Q: The target is a deazaflavin-dependent nitroreductase family protein from Actinomycetes.

Target sequence: MPSTRQALPRWLRPANRLIRLLTRLGLRLGTVHVLTVPGRRSGVPRPTPVSPLTVDGHRYVIAGLPDGDWARNVRAAGRGELAYGREKQAVTLTEVTDDRLRERVLRAFPREVPHGVPMFVRLGLVTGPDPDEFAAAASRVAAFRITAS

Starting minibinder: SVEEFISKLTYEELVELLGFASGGAFKLDPKNPEKDMRILRALIRKIEYFVSQTGNKDDIEILRLLRATLKRMEEEAAQ

Backbone model:
């Protein structure tokens, strides 16, 4: 039974700050985007780095903490702003409830988002970049489909 | 403090931070610290220019973080 008490890496907040700075500089950091969603209680915009991945022509983002504040804010808002360098786009975010689809998306994650694998290791969801390990972790994460608004 | 925070991270954690923050664009390799330091110095130079134009306090703190990270890498390379 994996521990759900794994803490986020202590370097995550400074890393997120750096991503936001590089994005404001106009740098395109591979697939890294900044998704801004209003806080579900405060309404305050909450920017979060995400790496959308494409599976079968559709784009998705993964929350390694399915009940964390970010995932809860996304569920409540269903909408956000996606920044890629200086480009900004309004998007709709719809949770993936189909177990087979979520597994397929997660199986693609280590190939499409290799820089995100260490976070999943730190969360105790996987031990490395093995696609089968990621697919097996699909029941412990949230996935959201991104569509243009 | 930023310097105190950085001093408490392992070298692997610093590499993970920078790799994550770059979306994998910075091809950092713990076994090639000279390359990693060269990349970081170039990044710091670009950020220094940007920060001088904006004066944003959050960006100044990130610059301090990057400088502390570079210093740590230089210390690790020297043993």
């Amino acid at each position: 039974m994996p521990s759900t008490r794994q803490a986020l890496p202590r370097w995550l907040r400074p890393a997120n700050r750096l991503i936001r700075l590089l994005t404001r500089l106009g740098l395109r950091l591979g697939t890294v985007h900044v998704l801004t969603v209003p806080g579900r209680r405060s309404g305050v915009p909450r920017p979060t780095p995400v790496s959308p991945l494409t599976v079968d022509g559709h784009r998705y983002v993964i929350a390694g903490l399915p009940d964390g504040d970010w995932a809860r804010n996304v569920r409540a808002a269903g909408r956000g702003e996606l920044a890629y360098g200086r480009e900004k786009q309004a998007v709709t975010l719809t949770e993936v409830t189909d177990d087979r689809l979520r597994e397929r998306v997660l199986r693609a994650f280590p190939r499409e988002v290799p820089h995100g694998v260490p976070m999943f290791v730190r969360l105790g969801l996987v031990t490395g970049p093995d696609p089968d390990e990621f697919a097996a972790a699909a029941s412990r994460v949230a996935a959201f489909r991104i569509t243009a608004s | 403090s930023v310097e105190e925070f950085i001093s408490k991270l392992t070298y692997e954690e610093l590499v993970e931070l920078l790799g994550f923050a770059s979306g994998g664009a910075f091809k950092l390799d713990p076994k090639n610290p000279e390359k990693d330091m060269r990349i970081l110095r170039a990044l710091i130079r670009k950020i220094e220019y940007f920060v001088s134009q904006t004066g944003n306090k959050d960006d100044i703190e990130i610059l301090r973080l990057l400088r502390a990270t570079l210093k740590r890498m230089e210390e690790e390379a020297a043993q």

A: Every effect described here rests on a structure prediction model's assessment of the interface, so structures and outcomes alike are computed, not measured.

Q: What does K8Y+G23F do to the starting binder in the first round?

A: The pair is predicted to diminish binding, so the start remains the parent, the design that receives the next mutations. Binder K8, in helix 1, and G23, in a loop, make backbone hydrogen bonds with target R10 and H115, respectively. Bulky rings may disturb that backbone arrangement, but the variant's position is too uncertain to tell.

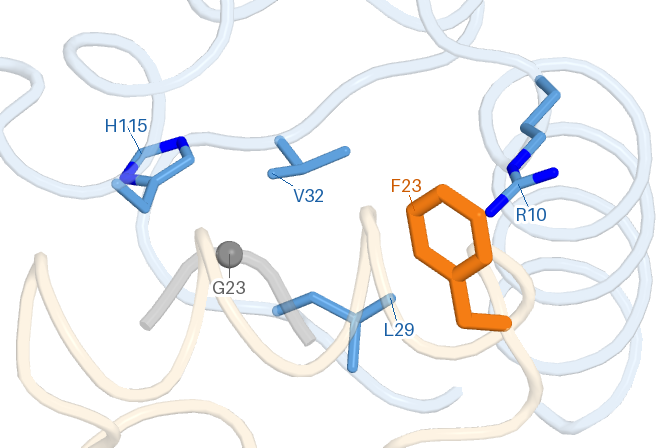
G23F overlaid on the parent's pose, with the old residue gray, the new one orange and target R10, L29, V32 and H115 blue. Only one of the repeated predictions is pictured each time, with dashes for its possible hydrogen bonds; the text follows the consensus of the predictions, so the two can differ.

Q: What about E16Y+F20T, both in helix 2?

A: This is also predicted to diminish binding. Binder E16 hydrogen-bonds to target W11 and forms a salt bridge with R122, while binder F20 nestles among target W11, L12, A15, I19 and M119. The variant has no reliable placement; losing either the charge or the large hydrophobic ring could be responsible.

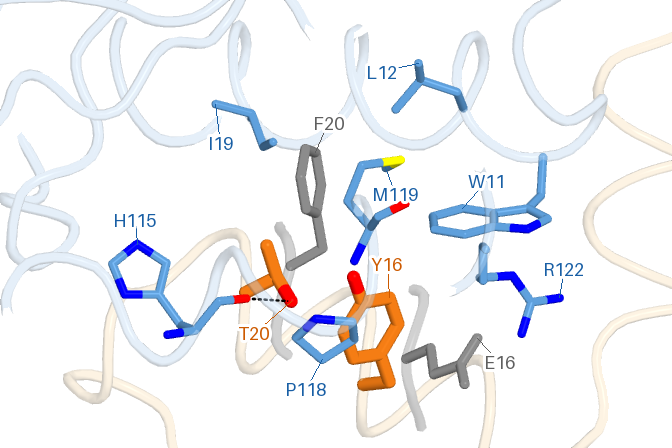
E16Y+F20T with target W11, L12, I19, M119 and R122.

Q: How does F5A+L9F fare?

A: Binding is predicted to diminish. Binder F5, in helix 1, lies against target R10 and P14, and binder L9, in the following loop, also meets that arginine. One side chain shrinks as the other grows, and without dependable new contacts their effects cannot be separated.

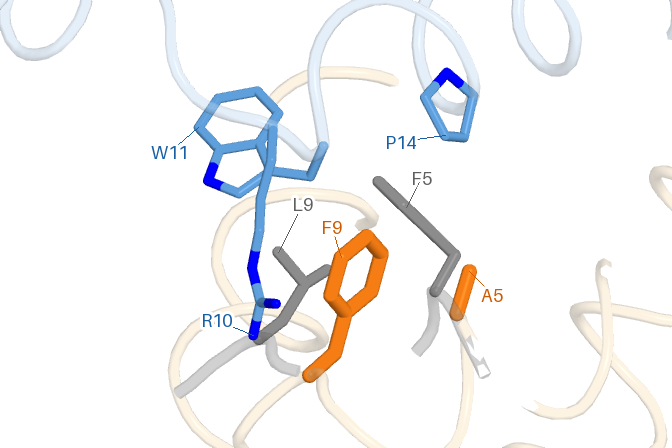
F5A+L9F beside target R10, W11 and P14.

Q: And F20E+F50R?

A: These mutations are predicted to diminish binding sharply. Both put a charge where a ring meets hydrophobic surface: binder F20 at the patch around target W11, and binder F50, in helix 3, at target L21 and L25. Charges probably suit such surfaces poorly, though the new arrangement is unresolved.

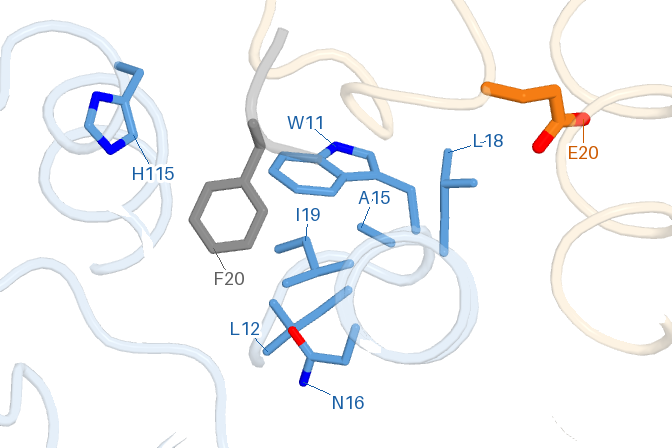
F20E overlaid on the parent's pose, with target W11, L12, A15 and I19.

Q: What happens with E13D+K46R?

A: Although both charges are preserved, the pair is predicted to diminish binding. Binder E13, in helix 2, forms a salt bridge with target R10 and rests against W11; binder K46, in helix 3, only grazes target L27. The shorter aspartate may not reach its partners, but there is no trustworthy structure to confirm it.

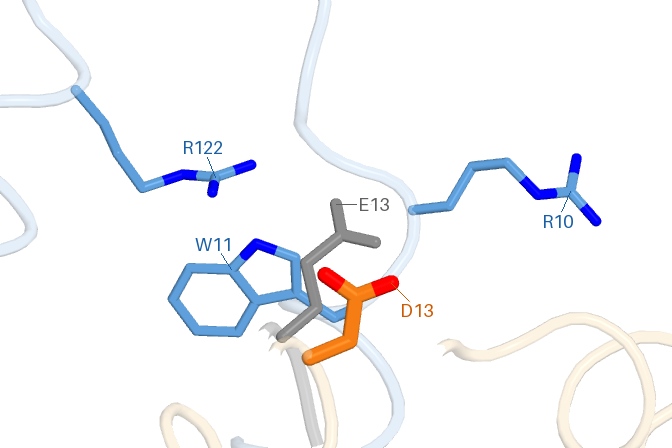
E13D near target R10, W11 and R122.

Q: What does F50R do alone?

A: It is predicted to diminish binding, and the start is still the parent. The arginine cannot be placed reliably, but it is probably a poor substitute for a ring against target L21 and L25. The loss is smaller than with F20E+F50R, suggesting that F20E does harm of its own.

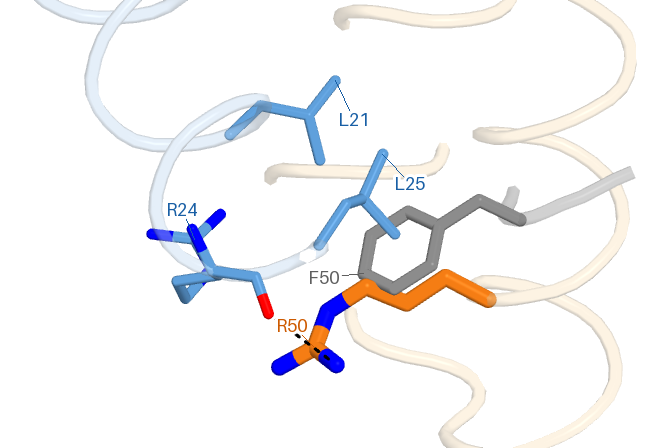
F50R with target L21, R24 and L25.

Q: How does F5D+D59A turn out?

A: It is predicted to boost binding greatly and becomes the parent. Binder D5 keeps the contact that F5 has with target P14 and trades the one with R10 for a salt bridge to target R13. In helix 4, D59A gives up contact with target L21 and a salt bridge to R24, leaving a light touch on L25.

The interface also shifts. Binder V2 and I6 reach target P14, and V2 meets target R17, while binder I47 and F50 leave target L21 and binder D58 loses its bridge to target R17. An acid plausibly suits this arginine-rich stretch, but neither mutation can take the credit alone.

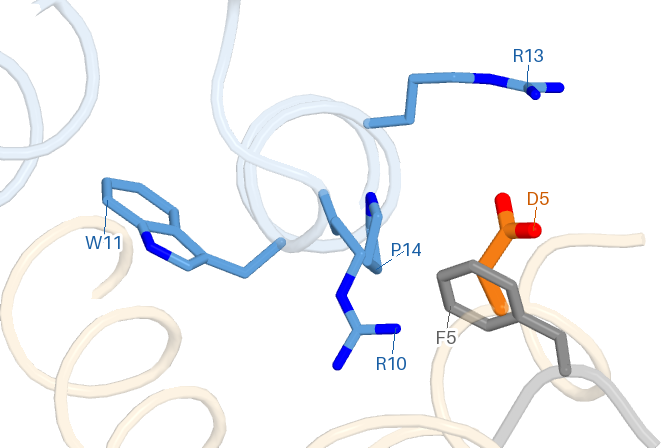
F5D among target R10, W11, R13 and P14.

Q: On this parent, what is the effect of E13H?

A: Binding is predicted to diminish steeply. Binder E13 still pairs with target R10 and leans on W11, whereas the variant finds no convincing position. Histidine lacks the negative charge. Taken with the round containing E13D, this suggests that both charge and reach matter.

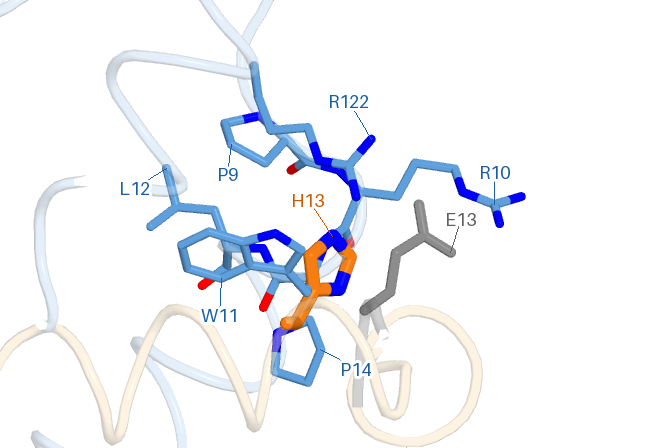
E13H overlaid on the parent's pose, with target R10, W11 and R122.

Q: What about G23Y?

A: It is predicted to diminish binding severely. In this parent, the backbone of binder G23 hydrogen-bonds to that of target T31. Glycine allows tight turns and close approaches that tyrosine may prevent, although the variant's contacts are uncertain. The earlier pair containing G23F fits the same reading.

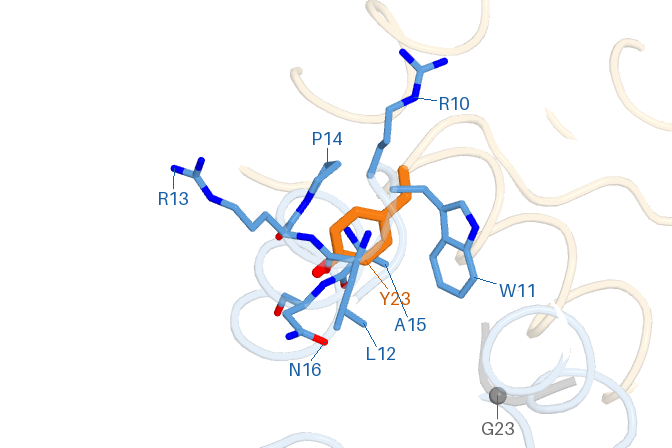
G23Y overlaid on the parent's pose, with target residues R10 through N16.

Q: And L65P, in helix 4?

A: Proline here is predicted to diminish binding greatly. Binder L65 sits against target L18, while P65 has no lasting partner. Binder V2, E16 and F20 lose touch with target P14, P118 and M119, respectively, even as helix 3 gains contacts with target L22 and L27. Proline lacks the backbone hydrogen that a helix needs, so it may distort helix 4 and shift the binder.

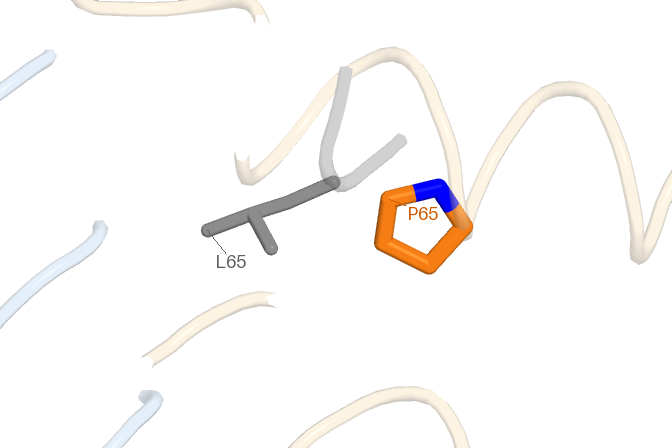
L65P with the parent overlaid on the variant's pose and no target residue near enough to draw.

Q: What comes of S22I+A25F?

A: Together they are predicted to diminish binding by a wide margin. At the end of helix 2, binder S22 makes a backbone hydrogen bond with target G30; isoleucine loses it and merely brushes target L22. Binder loop position 25 meets target L29 as either alanine or phenylalanine. Binder I62 gains target L18, but contacts from V2, E16 and E61 to target P14, P118 and L21 disappear. The added bulk may unseat the loop.

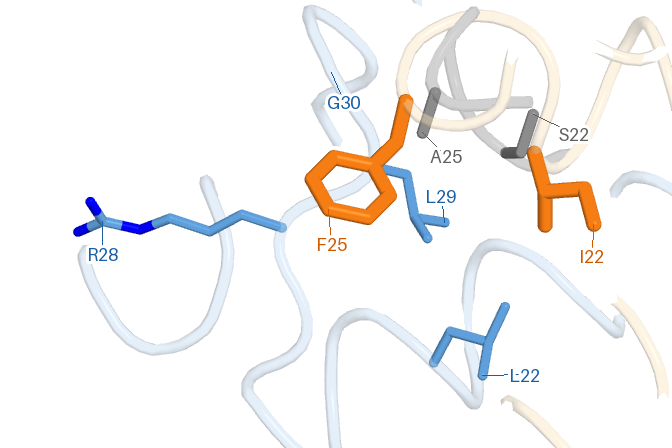
S22I+A25F beside target L22, R28, L29 and G30.

Q: How does G19A+I62V compare with the parent?

A: It is predicted to boost binding, and both mutations carry forward. Binder position 19, in helix 2, skims target H115 before and after. In helix 4, V62 keeps the isoleucine's contacts with target L21 and L22 but drops L25, and binder L17 loses target A15. These contacts do not explain the gain. Alanine may steady the helix better than glycine, but its effect is not isolated.

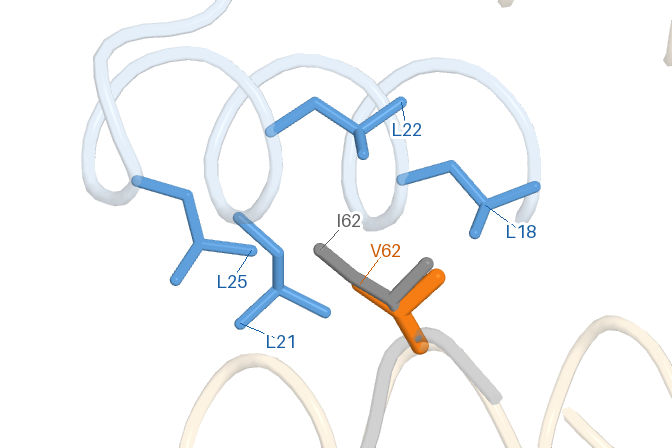
I62V facing target L18, L21, L22 and L25.

Q: What does E12S+F50V do?

A: This pair is predicted to diminish binding sharply. Binder E12, in helix 2, has only a glancing contact with target R122, as binder F50 now does with target L25, and the variant cannot be placed with confidence. Such marginal contacts hardly account for the loss; the residues may instead support the binder's fold or its electrostatic attraction to the target.

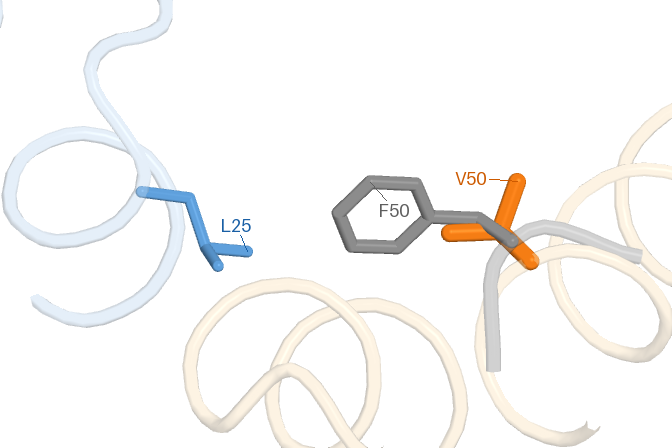
F50V overlaid on the parent's pose, with target L25.

Q: And E13N+A19G?

A: Binding is predicted to diminish greatly. Neutral asparagine cannot reproduce the salt bridge from binder E13 to target R10, and A19G restores a flexible glycine near target H115. The new contacts are unclear and either mutation could contribute, but the result agrees with the other replacements of E13.

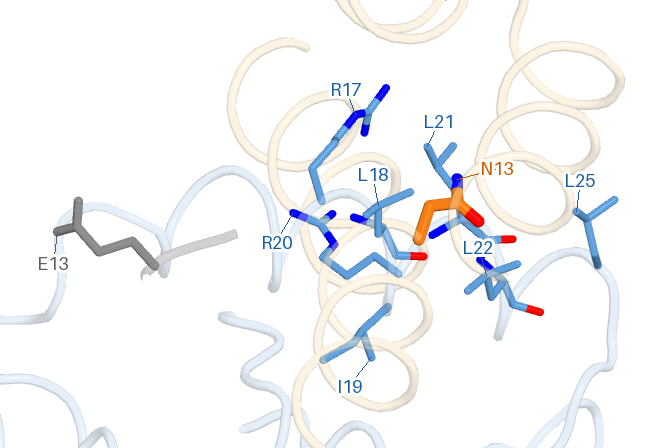
E13N overlaid on the parent's pose, with target R17, L18, L21 and L22.

Q: What is the outcome of F20L+G24Q?

A: The combination is predicted to diminish binding severely. Binder F20 spans target W11, L12, A15, I19, G116 and M119, while binder G24, in the loop, just reaches target H115. No dependable complex emerges. Leucine, though hydrophobic, may fill the site less well than the ring, or glutamine may strain the loop.

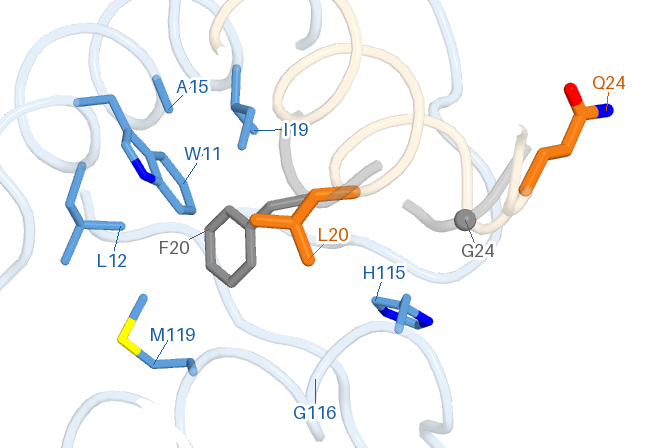
F20L+G24Q with target W11, L12, A15, I19, H115 and M119.

Q: How about D58E+V62R, both in helix 4?

A: They are predicted to diminish binding steeply. Binder D58 forms a salt bridge with target R24 and lies along L21 and L25, and binder V62 contacts target L21 and L22. The variant's geometry is uncertain, but a long, charged arginine seems ill suited to those leucines, and a longer acid could misalign the bridge.

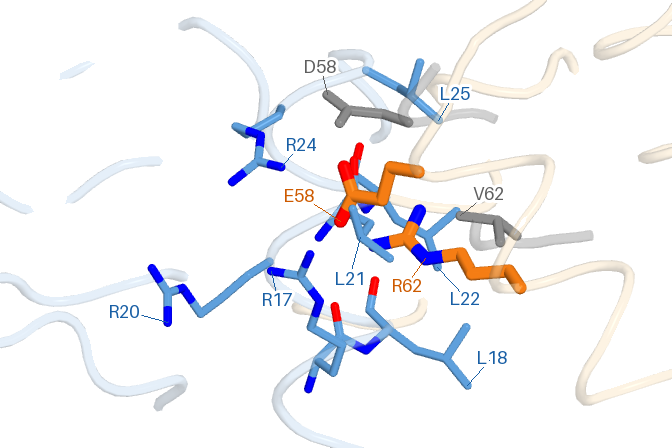
D58E+V62R overlaid on the parent's pose, with target L21, L22, R24 and L25.

Q: What does L43F, in helix 3, do?

A: It is predicted to boost binding and is kept. Binder L43 has no persistent contact with the target, whereas F43 reaches target L22 and L29. Binder L17 regains target A15, and the backbone hydrogen bond from binder G23 to target T31 reappears. The larger ring probably fills a hydrophobic gap that leucine leaves open.

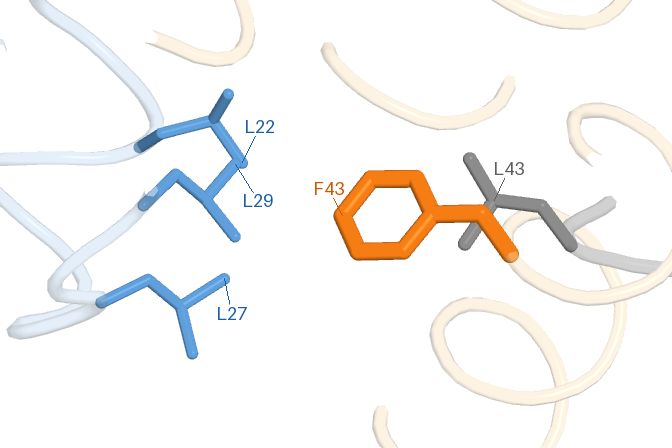
L43F beside target L22, L27 and L29.

Q: Which design is best overall?

A: The one carrying F5D+G19A+L43F+D59A+I62V, a set predicted to boost binding greatly over the start, with a confidently modelled interface.

Its sequence: SVEEDISKLTYEELVELLAFASGGAFKLDPKNPEKDMRILRAFIRKIEYFVSQTGNKDAIEVLRLLRATLKRMEEEAAQ

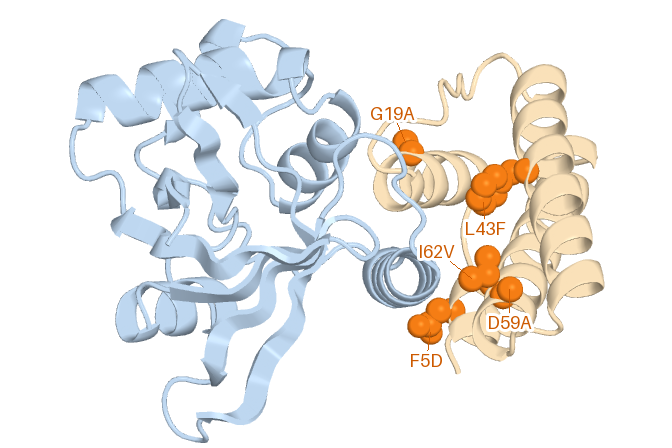
The whole complex, with the target pale blue, the binder pale orange and the side chains of F5D+G19A+L43F+D59A+I62V as orange spheres.

Q: What does this target want from a binder?

A: The predictions favor a hydrophobic center bordered by acids. Binder F20 supplies a large ring to the patch formed by target W11, L12, A15, I19 and M119, flanked by binder L17 and A21. A second ring at binder position 43 covers target L22 and L29, while the aliphatic V62, L65 and L66 of helix 4 line target L18, L21 and L22.

Around that center, binder D5, E13, E16, D58 and E61 pair with target R13, R10, R122, R24 and R17, respectively. The evidence is strongest for glutamate at 13, since every variant replacing it is predicted to bind less well. Small residues are favored at binder positions 22 to 25, especially glycine at 23, whose backbone meets target T31. Binder D5, A59, A19 and V62 are supported only as members of their pairs.

The predictions argue against charging or shrinking F20, placing arginine against the target's leucines, adding bulk to the loop after helix 2 and putting proline in helix 4, though several of these cautions rest on paired mutations. Even lightly engaged binder residues, such as E12 and F50, should not be assumed free to change.